Student: The target is bacterial ferrous iron transport protein A: MDATLTDLRSETAVLDPLPSRPTSLADLPTGQPARVREVRLPQAGSGHGHGAQLVLRLLEIGFVPGESVSVVAIGPGGREPLAVRVAGALFALRLHEAEHVLVEPL

The starting nanobody, numbered sequentially along its chain, is: QVQLVESGGGLVQPGGSLRLSCAASGSTSGLLEMGWYRQAPGEQRESVASMDNLGGTYYADSVKGRFTISRDNAKNTVALQMNSLKPEDTAVYYCHADVYEDGDIVTYWGQGTQVTVSS

The two are predicted to dock like this:
Amino acid sequence: MDATLTDLRSETAVLDPLPSRPTSLADLPTGQPARVREVRLPQAGSGHGHGAQLVLRLLEIGFVPGESVSVVAIGPGGREPLAVRVAGALFALRLHEAEHVLVEPL
Amino acid sequence: QVQLVESGGGLVQPGGSLRLSCAASGSTSGLLEMGWYRQAPGEQRESVASMDNLGGTYYADSVKGRFTISRDNAKNTVALQMNSLKPEDTAVYYCHADVYEDGDIVTYWGQGTQVTVSS
Repeated sequence: MDATLTDLRSETAVLDPLPSRPTSLADLPTGQPARVREVRLPQAGSGHGHGAQLVLRLLEIGFVPGESVSVVAIGPGGREPLAVRVAGALFALRLHEAEHVLVEPL
Repeated sequence: QVQLVESGGGLVQPGGSLRLSCAASGSTSGLLEMGWYRQAPGEQRESVASMDNLGGTYYADSVKGRFTISRDNAKNTVALQMNSLKPEDTAVYYCHADVYEDGDIVTYWGQGTQVTVSS
């Protein structure tokens, strides 16, 4: 496959493999082990306004590339909070926070 | 297996202040979040403010700028400073703690404390 050209197929990539959609922690099934790939910067958001402070806080508590991570429980509404284990420590995350943690399922 | 002890409610005039406190004890190793809900007569219980074990805080729109949740020196104690109180803040305020135990998130509730804002 010729990969030297601008990827004009980004919206519908017929000749490339389907775009590997990075799995976020928000999409990781409960009990699925994973490793942190990166914490991406939050988009301009409504409601919670956490910006770069959220990224720094997530990195500080252990969401760093290569670290072991899993969702061990989800709150009574079936959507959030996520009980997340990272590096053996347990934290509550909301979906809008978890979506910034990109993971590689194992 | 978590017990919550609340304090600080009462009667106050509009524009006044109150400080609620809540301490969790017992099996707190799985403690994920603490905060307050409130319930006015005839209404459903609603979230007011919470603080998670990341230090993140969350507020209902109706209390932003007036209420502040903070952590005491002990990790298992939170306080709610309520300033510029209005009659519509009148409710029973319930402390809650969300705890991961036995593969689930379980919510524990305090006994509730009445806050009444009336002239």

Tutor: All structures and binding effects here are computed predictions, not experimental measurements.

Student: Binder Gly103, in CDR3, only grazes the target's Val72 and Ala73. What does Gly103 to Val do?

Tutor: The design is expected to be a weaker binder, so the start remains the best design so far. No reliable bound arrangement emerges. Valine branches right beside the backbone, which may suit this loop poorly.

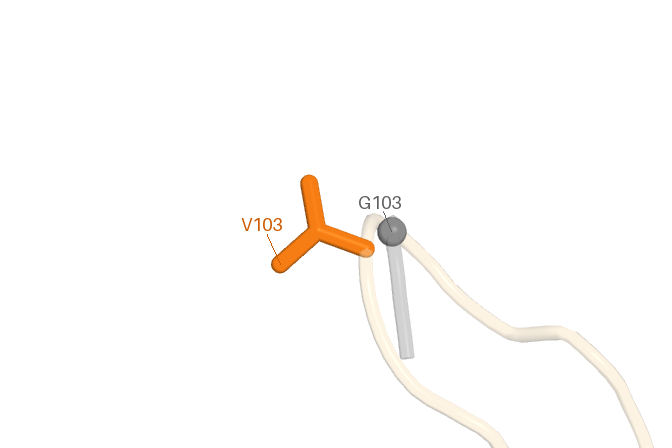
Gly103 to Val, with the old residue gray and the new one orange; target residues, blue in these close-ups, are too distant to appear. Throughout, dashed lines are the polar contacts of just the one model drawn; some don't hold up in repeat predictions, and the text doesn't count them.

Student: In CDR2, binder Asn53 hydrogen-bonds to the backbone of target Leu90 and Ala92 and touches Phe91. What about Asn53 to Ile?

Tutor: That is expected to give a much weaker binder, and its placement is uncertain. Isoleucine's side chain cannot form hydrogen bonds, so the nanobody probably loses an anchor on this target strand.

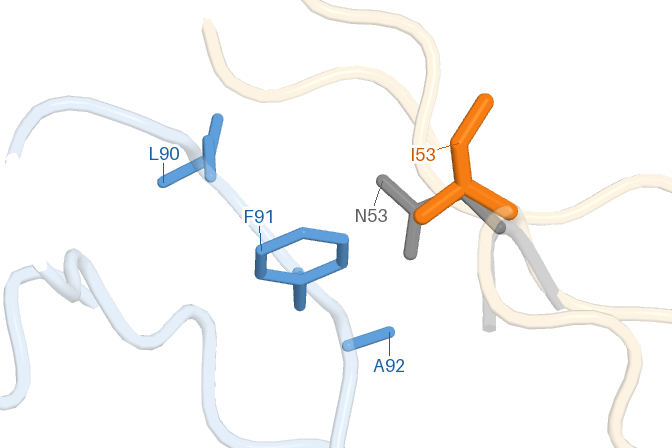
Asn53 to Ile, overlaid on the earlier design's pose, with target Leu90, Phe91 and Ala92.

Student: Binder Ile105, in CDR3, rests against target Ala73, Ile74, Gly75 and Ala83. How does Ile105 to Phe fare?

Tutor: A much weaker binder is expected, with no dependable picture of the complex. A rigid aromatic ring may fit this patch less well than isoleucine's compact shape.

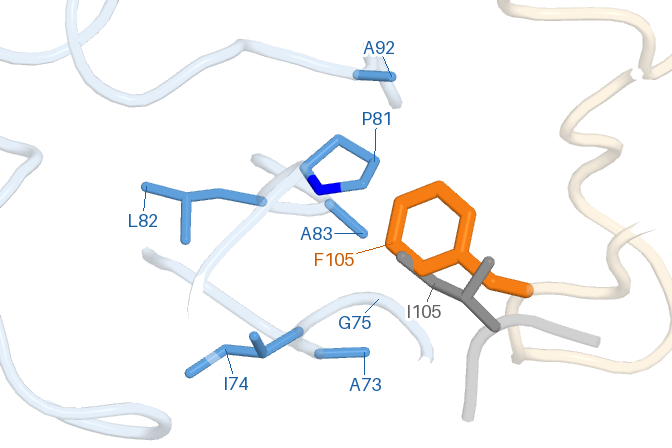
Ile105 to Phe, with target Ala73, Ile74, Gly75 and Ala83.

Student: In CDR1, binder Leu32 lies against target Leu90, Phe91 and Ala92. And Leu32 to Tyr?

Tutor: This design is expected to be a far weaker binder. Its position on the target is unresolved, but tyrosine may be too bulky for the hydrophobic spot that leucine fills.

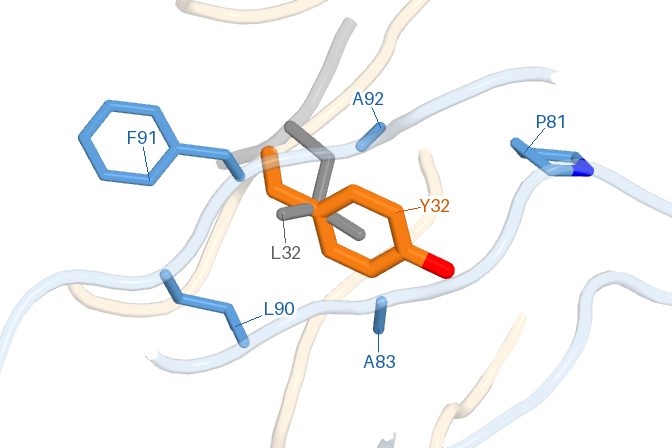
Leu32 to Tyr, with target Leu90, Phe91 and Ala92.

Student: Two CDR2 swaps come together, Leu54 to Pro and Tyr58 to Arg. The leucine touches target Ile61, Phe91 and Leu93, while the tyrosine brushes Arg94 and Glu97.

Tutor: The pair is expected to make a weaker binder, without a trustworthy pose. Proline could distort the loop, and arginine could be repelled by target Arg94, but their effects cannot be separated.

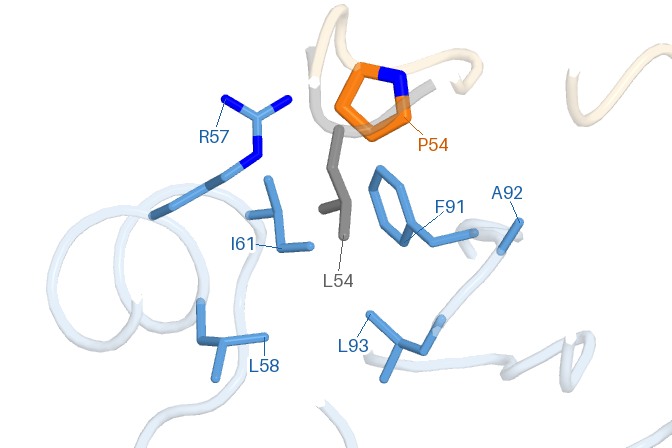
Leu54 to Pro, with target Ile61, Phe91 and Leu93.

Student: Binder Glu33, in CDR1, forms a salt bridge with target Arg94. What happens with Glu33 to Asp?

Tutor: We expect a weaker binder, and the docking is uncertain. Aspartate keeps the charge but is one carbon shorter, so it may struggle to reach the arginine.

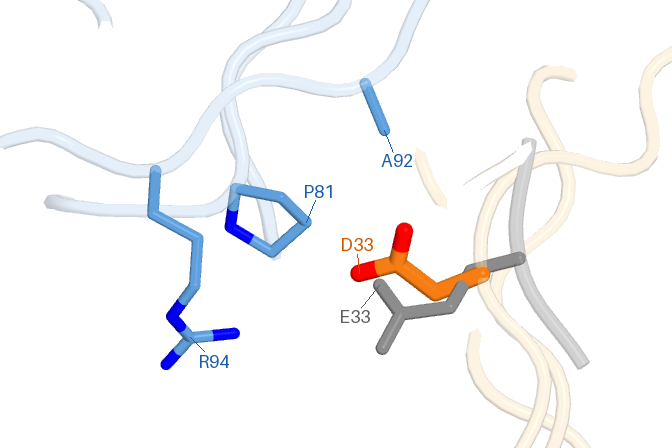
Glu33 to Asp, with target Pro81, Ala92 and Arg94.

Student: Back at binder Ile105, against target Ala73 to Gly75 and Ala83, what about Ile105 to Val?

Tutor: It is expected to be a weaker binder. No clear pose supports an explanation, though with one carbon fewer, valine probably covers less of the patch.

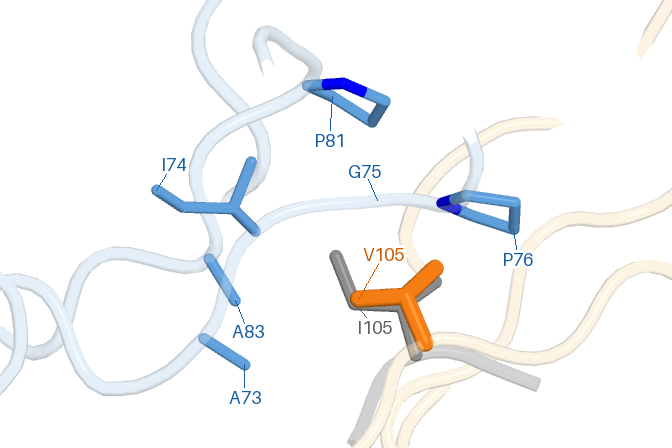
Ile105 to Val, with target Ala73, Ile74, Gly75 and Ala83.

Student: Next come Leu54 to Met and Asp98 to Tyr. Binder Leu54 touches target Ile61, Phe91 and Leu93, and Asp98, in CDR3, has no lasting contact.

Tutor: This is expected to be a much stronger binder, and it becomes the best design so far, carrying both swaps forward. Met54 keeps leucine's partners, adds target Leu58 and makes a backbone hydrogen bond to Arg57. Tyr98 settles against target Pro76 and Pro81. Flexible methionine may reach further among the hydrophobic residues, and aromatic rings stack well on prolines, but this design cannot divide the credit.

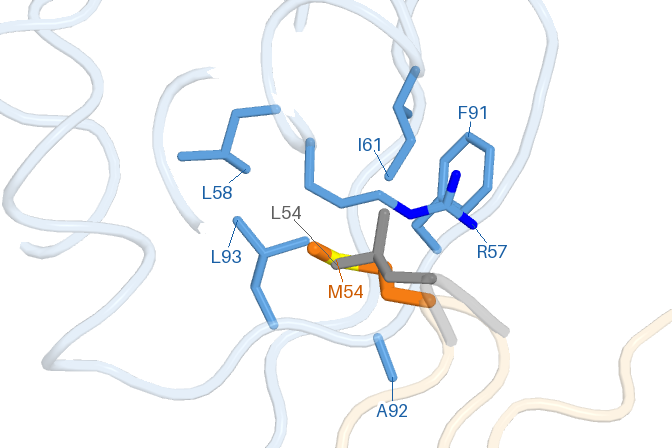
Leu54 to Met, with target Arg57, Leu58, Ile61, Phe91 and Leu93.

Student: Binder Ile105 now touches target Pro81 as well as Ala73, Ile74, Gly75 and Ala83. How about Ile105 to Leu?

Tutor: The result is expected to be a weaker binder. Leucine loses Ala73. Elsewhere, binder Leu32 gains target Ala83 and binder Ser50 hydrogen-bonds to Arg94, while binder Tyr58 loses its contact with Arg94 and its hydrogen bond to Glu97. Leucine matches isoleucine in size, so the position of the branch seems to matter.

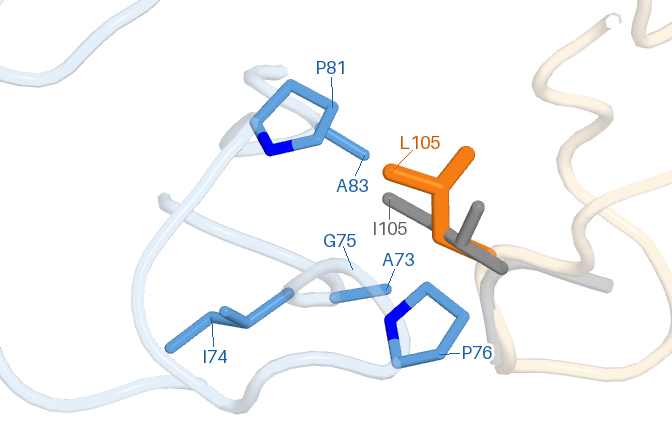
Ile105 to Leu, with target Ala73, Ile74, Gly75, Pro81 and Ala83.

Student: Binder Tyr100, in CDR3, sits against target Val72, Ala73 and Leu90. What does Tyr100 to Trp do?

Tutor: Expect a far weaker binder. Tryptophan keeps Val72 and Leu90 but loses Ala73. Binder Leu32 also leaves target Ala92, and the Tyr58 hydrogen bond goes as the Ser50 one appears. The larger ring may nudge the whole interface out of position.

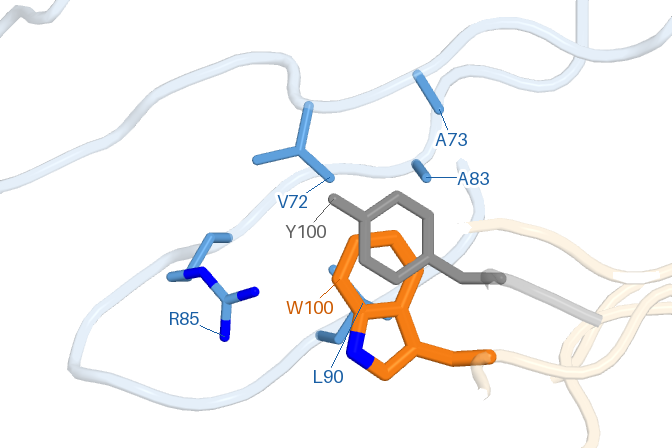
Tyr100 to Trp, with target Val72, Ala73 and Leu90.

Student: Binder Met54 contacts target Leu58, Ile61, Phe91 and Leu93, with a backbone hydrogen bond to Arg57. And Met54 to Glu?

Tutor: That design is expected to be a much weaker binder. Glutamate retains the backbone bond, but of the hydrophobic partners only Phe91 remains. Binder Asn53 loses Phe91, and the same Tyr58 and Ser50 changes recur. A charge is probably unwelcome in this greasy pocket, even with an arginine nearby.

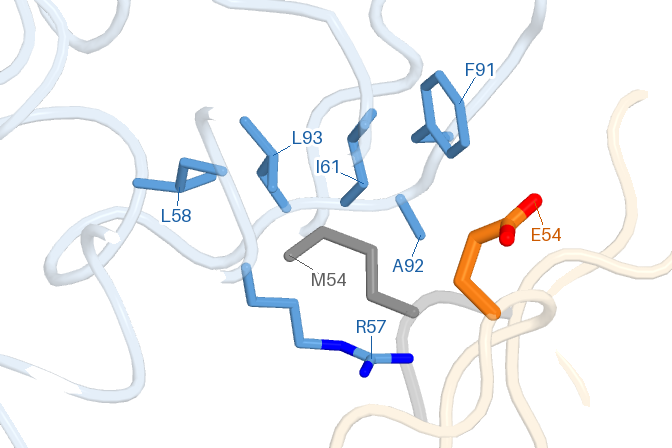
Met54 to Glu, with target Arg57, Leu58, Ile61, Phe91 and Leu93.

Student: Binder Gly56, in CDR2, makes no consistent contact. How does Gly56 to Ile fare?

Tutor: A stronger binder is expected, making this the best design so far. Isoleucine leans against Arg57 on a target helix, and binder Tyr58 gains packing against Glu97. The added side chain likely covers surface that glycine leaves bare.

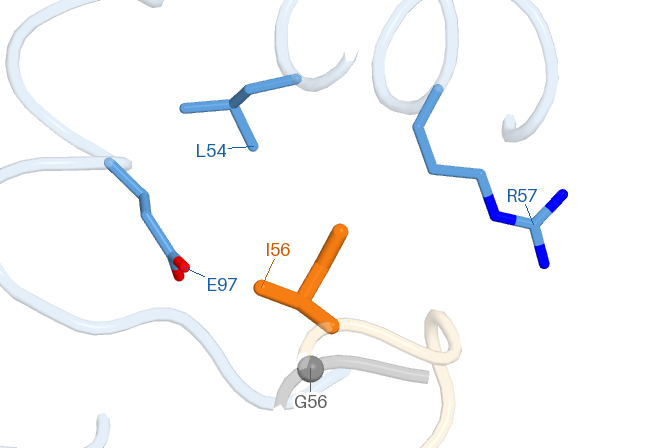
Gly56 to Ile, with target Leu54, Arg57 and Glu97.

Student: What about Asn53 to Ala, where the binder's asparagine bonds to the backbone of target Leu90 and Ala92 and touches Phe91?

Tutor: It is expected to be a weaker binder. Alanine keeps Phe91 but loses the hydrogen bonds. Binder Met54 shifts from Phe91 toward the target's Leu54 and Arg57, while binder Tyr58 and Tyr98 lose packing against Glu97 and Pro76, respectively. Together with the isoleucine result, this suggests that asparagine's amide holds the loop in place.

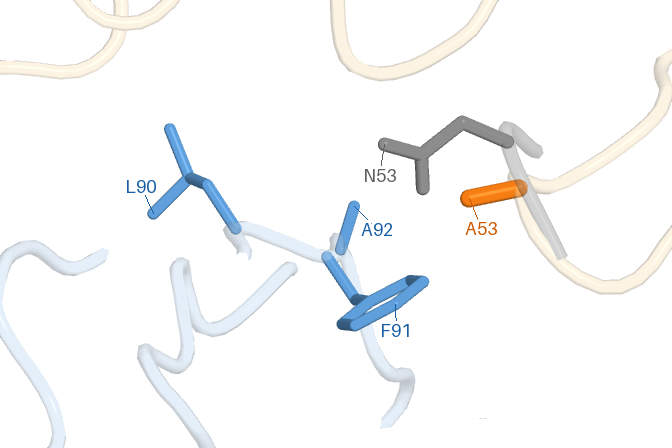
Asn53 to Ala, with target Leu90, Phe91 and Ala92.

Student: Binder Ile56 rests on target Arg57. What happens with Ile56 to Leu?

Tutor: This is expected to be about as strong a binder, and Ile56 stays. Leucine only skims the target's Leu54 and Glu97. The position seems tolerant of either shape, although the contacts do not explain why such a light touch suffices.

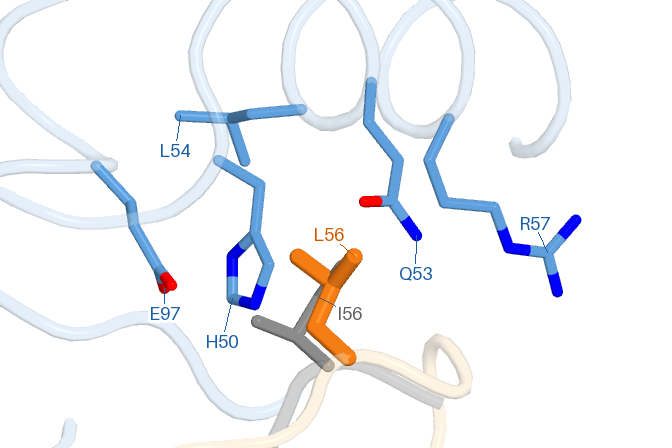
Ile56 to Leu, with target Leu54, Arg57 and Glu97.

Student: Now Tyr98 to Phe comes with Ile105 to Tyr. Binder Tyr98 touches target Pro76 and Pro81, and Ile105 covers Ala73 to Gly75, Pro81 and Ala83.

Tutor: Together they are expected to give a far weaker binder. Both new residues keep those partners, and binder Met54 loses target Leu58, which hardly explains so large a drop. The earlier Phe105 result makes a ring at 105 the likelier cause, but neither swap is isolated.

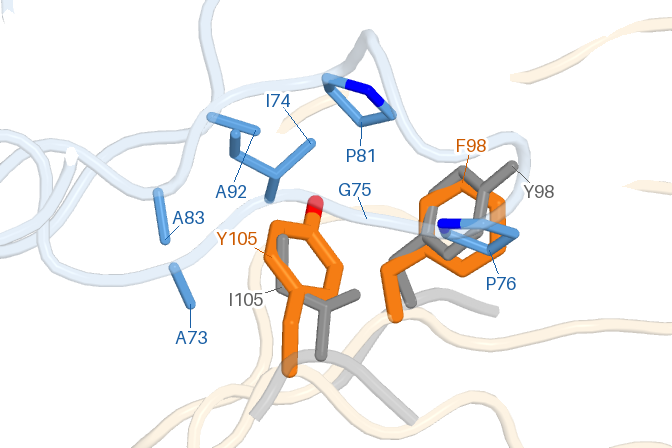
Ile105 to Tyr and Tyr98 to Phe, with target Ala73 to Pro76, Pro81 and Ala83.

Student: What of Gly103 to Leu with Ile105 to Val? The binder's glycine grazes target Val72 and Ala73, and its isoleucine has the contacts just described.

Tutor: Here we expect a weaker binder. Leu103 still only brushes its neighbors, while Val105 loses target Pro81 and Ala83. Valine alone was unfavorable earlier, so it may account for the decline, leaving leucine's role unclear.

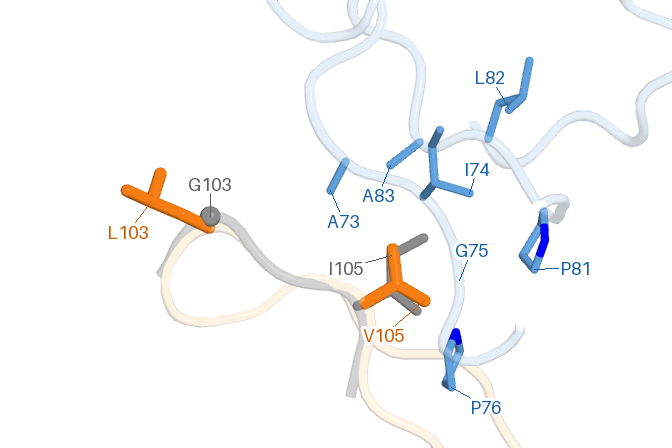
Ile105 to Val and Gly103 to Leu, with target Ala73, Ile74, Gly75, Pro81 and Ala83.

Student: Binder Tyr98 lies against target Pro76 and Pro81. What does Tyr98 to Asp, restoring the original residue, do?

Tutor: The reversal is expected to produce a weaker binder. Aspartate scarcely reaches Pro81, and binder Asn53 loses its hydrogen bond to target Ala92. This isolates position 98 and suggests that the tyrosine contributes in its own right, probably by covering the prolines.

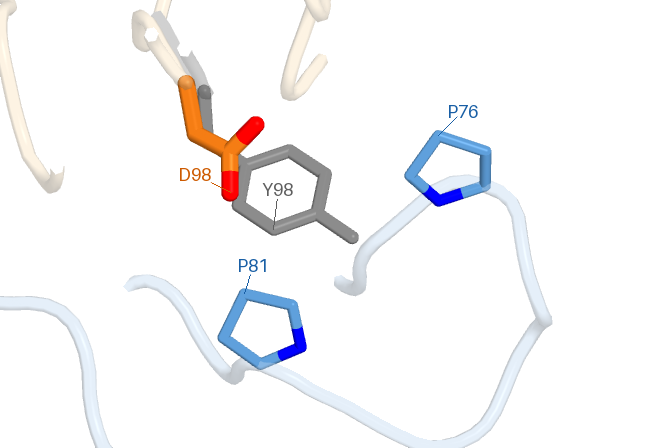
Tyr98 to Asp, with target Pro76 and Pro81.

Student: Binder Asp52, in CDR2, sits near target Glu97, which is also negatively charged. How about Asp52 to Tyr?

Tutor: It is expected to be a stronger binder and becomes the best design so far. Tyrosine nestles against target Pro81, Ala92 and Arg94. Binder Glu33 loses its salt bridge to Arg94, and binder Leu32 loses Phe91. The new packing and relief from charge repulsion apparently outweigh those losses.

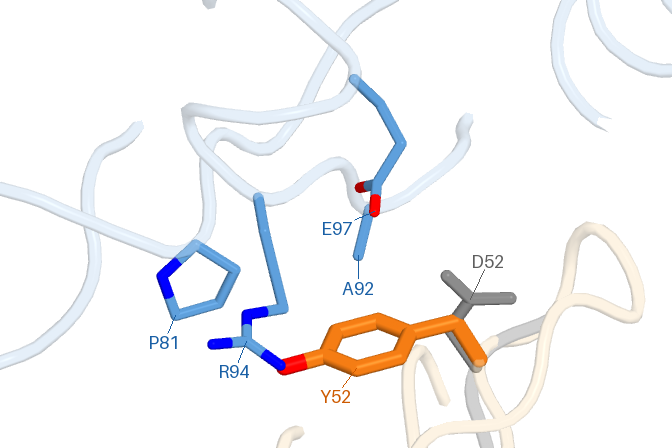
Asp52 to Tyr, with target Pro81, Ala92, Arg94 and Glu97.

Student: Binder Gly103 still just brushes target Val72 and Ala73. And Gly103 to Lys?

Tutor: An equally strong binder, roughly, is expected, so Gly103 stays. Lysine makes the same faint contacts and probably points into solvent. Glycine therefore seems dispensable, and valine's earlier trouble may reflect its branching.

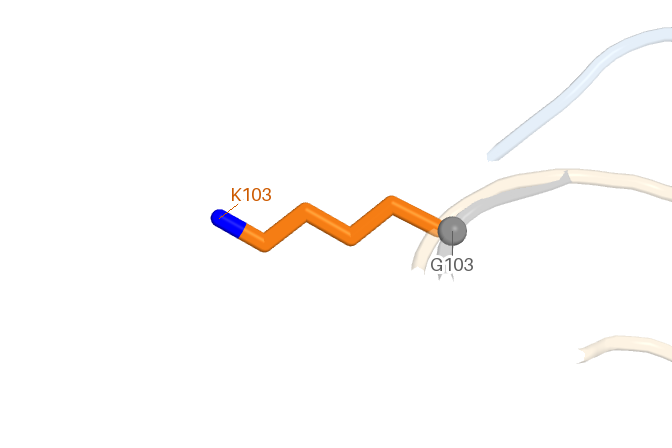
Gly103 to Lys, with no target residue near enough to be drawn.

Student: Which design is best overall?

Tutor: The one combining Asp52 to Tyr, Leu54 to Met, Gly56 to Ile and Asp98 to Tyr: QVQLVESGGGLVQPGGSLRLSCAASGSTSGLLEMGWYRQAPGEQRESVASMYNMGITYYADSVKGRFTISRDNAKNTVALQMNSLKPEDTAVYYCHAYVYEDGDIVTYWGQGTQVTVSS

It is expected to be a much stronger binder than the start, and its interface is modelled with confidence. In this complex, binder Ile56 rests against the target's Leu54.

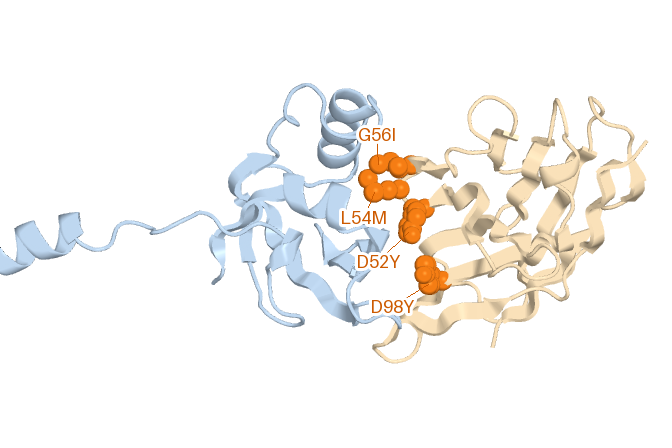
The final complex, with the target pale blue, the binder pale orange and the changed side chains as orange spheres.

Student: What does this target want from a binder?

Tutor: The predictions favor broad hydrophobic contact anchored by hydrogen bonds. In CDR2, they favor Asn53 bonding to the target backbone at Leu90 and Ala92, and a flexible nonpolar Met54 among target Leu58, Ile61, Phe91 and Leu93. Isoleucine or leucine suits binder position 56, and Tyr58 supplies a hydrogen bond to target Glu97. Tyrosine is preferred over aspartate at binder positions 52 and 98, on either's approach to target Pro81.

Shape appears critical for binder Leu32 against target Leu90 and Ala92, Tyr100 against Val72, Ala73 and Leu90, and Ile105 across Ala73 to Gly75, Pro81 and Ala83. The predictions argue against bigger rings at 32 or 100, any of the tested replacements at 105, a negative charge at 54, a shorter acid at 33, valine at 103, and giving up the amide at 53.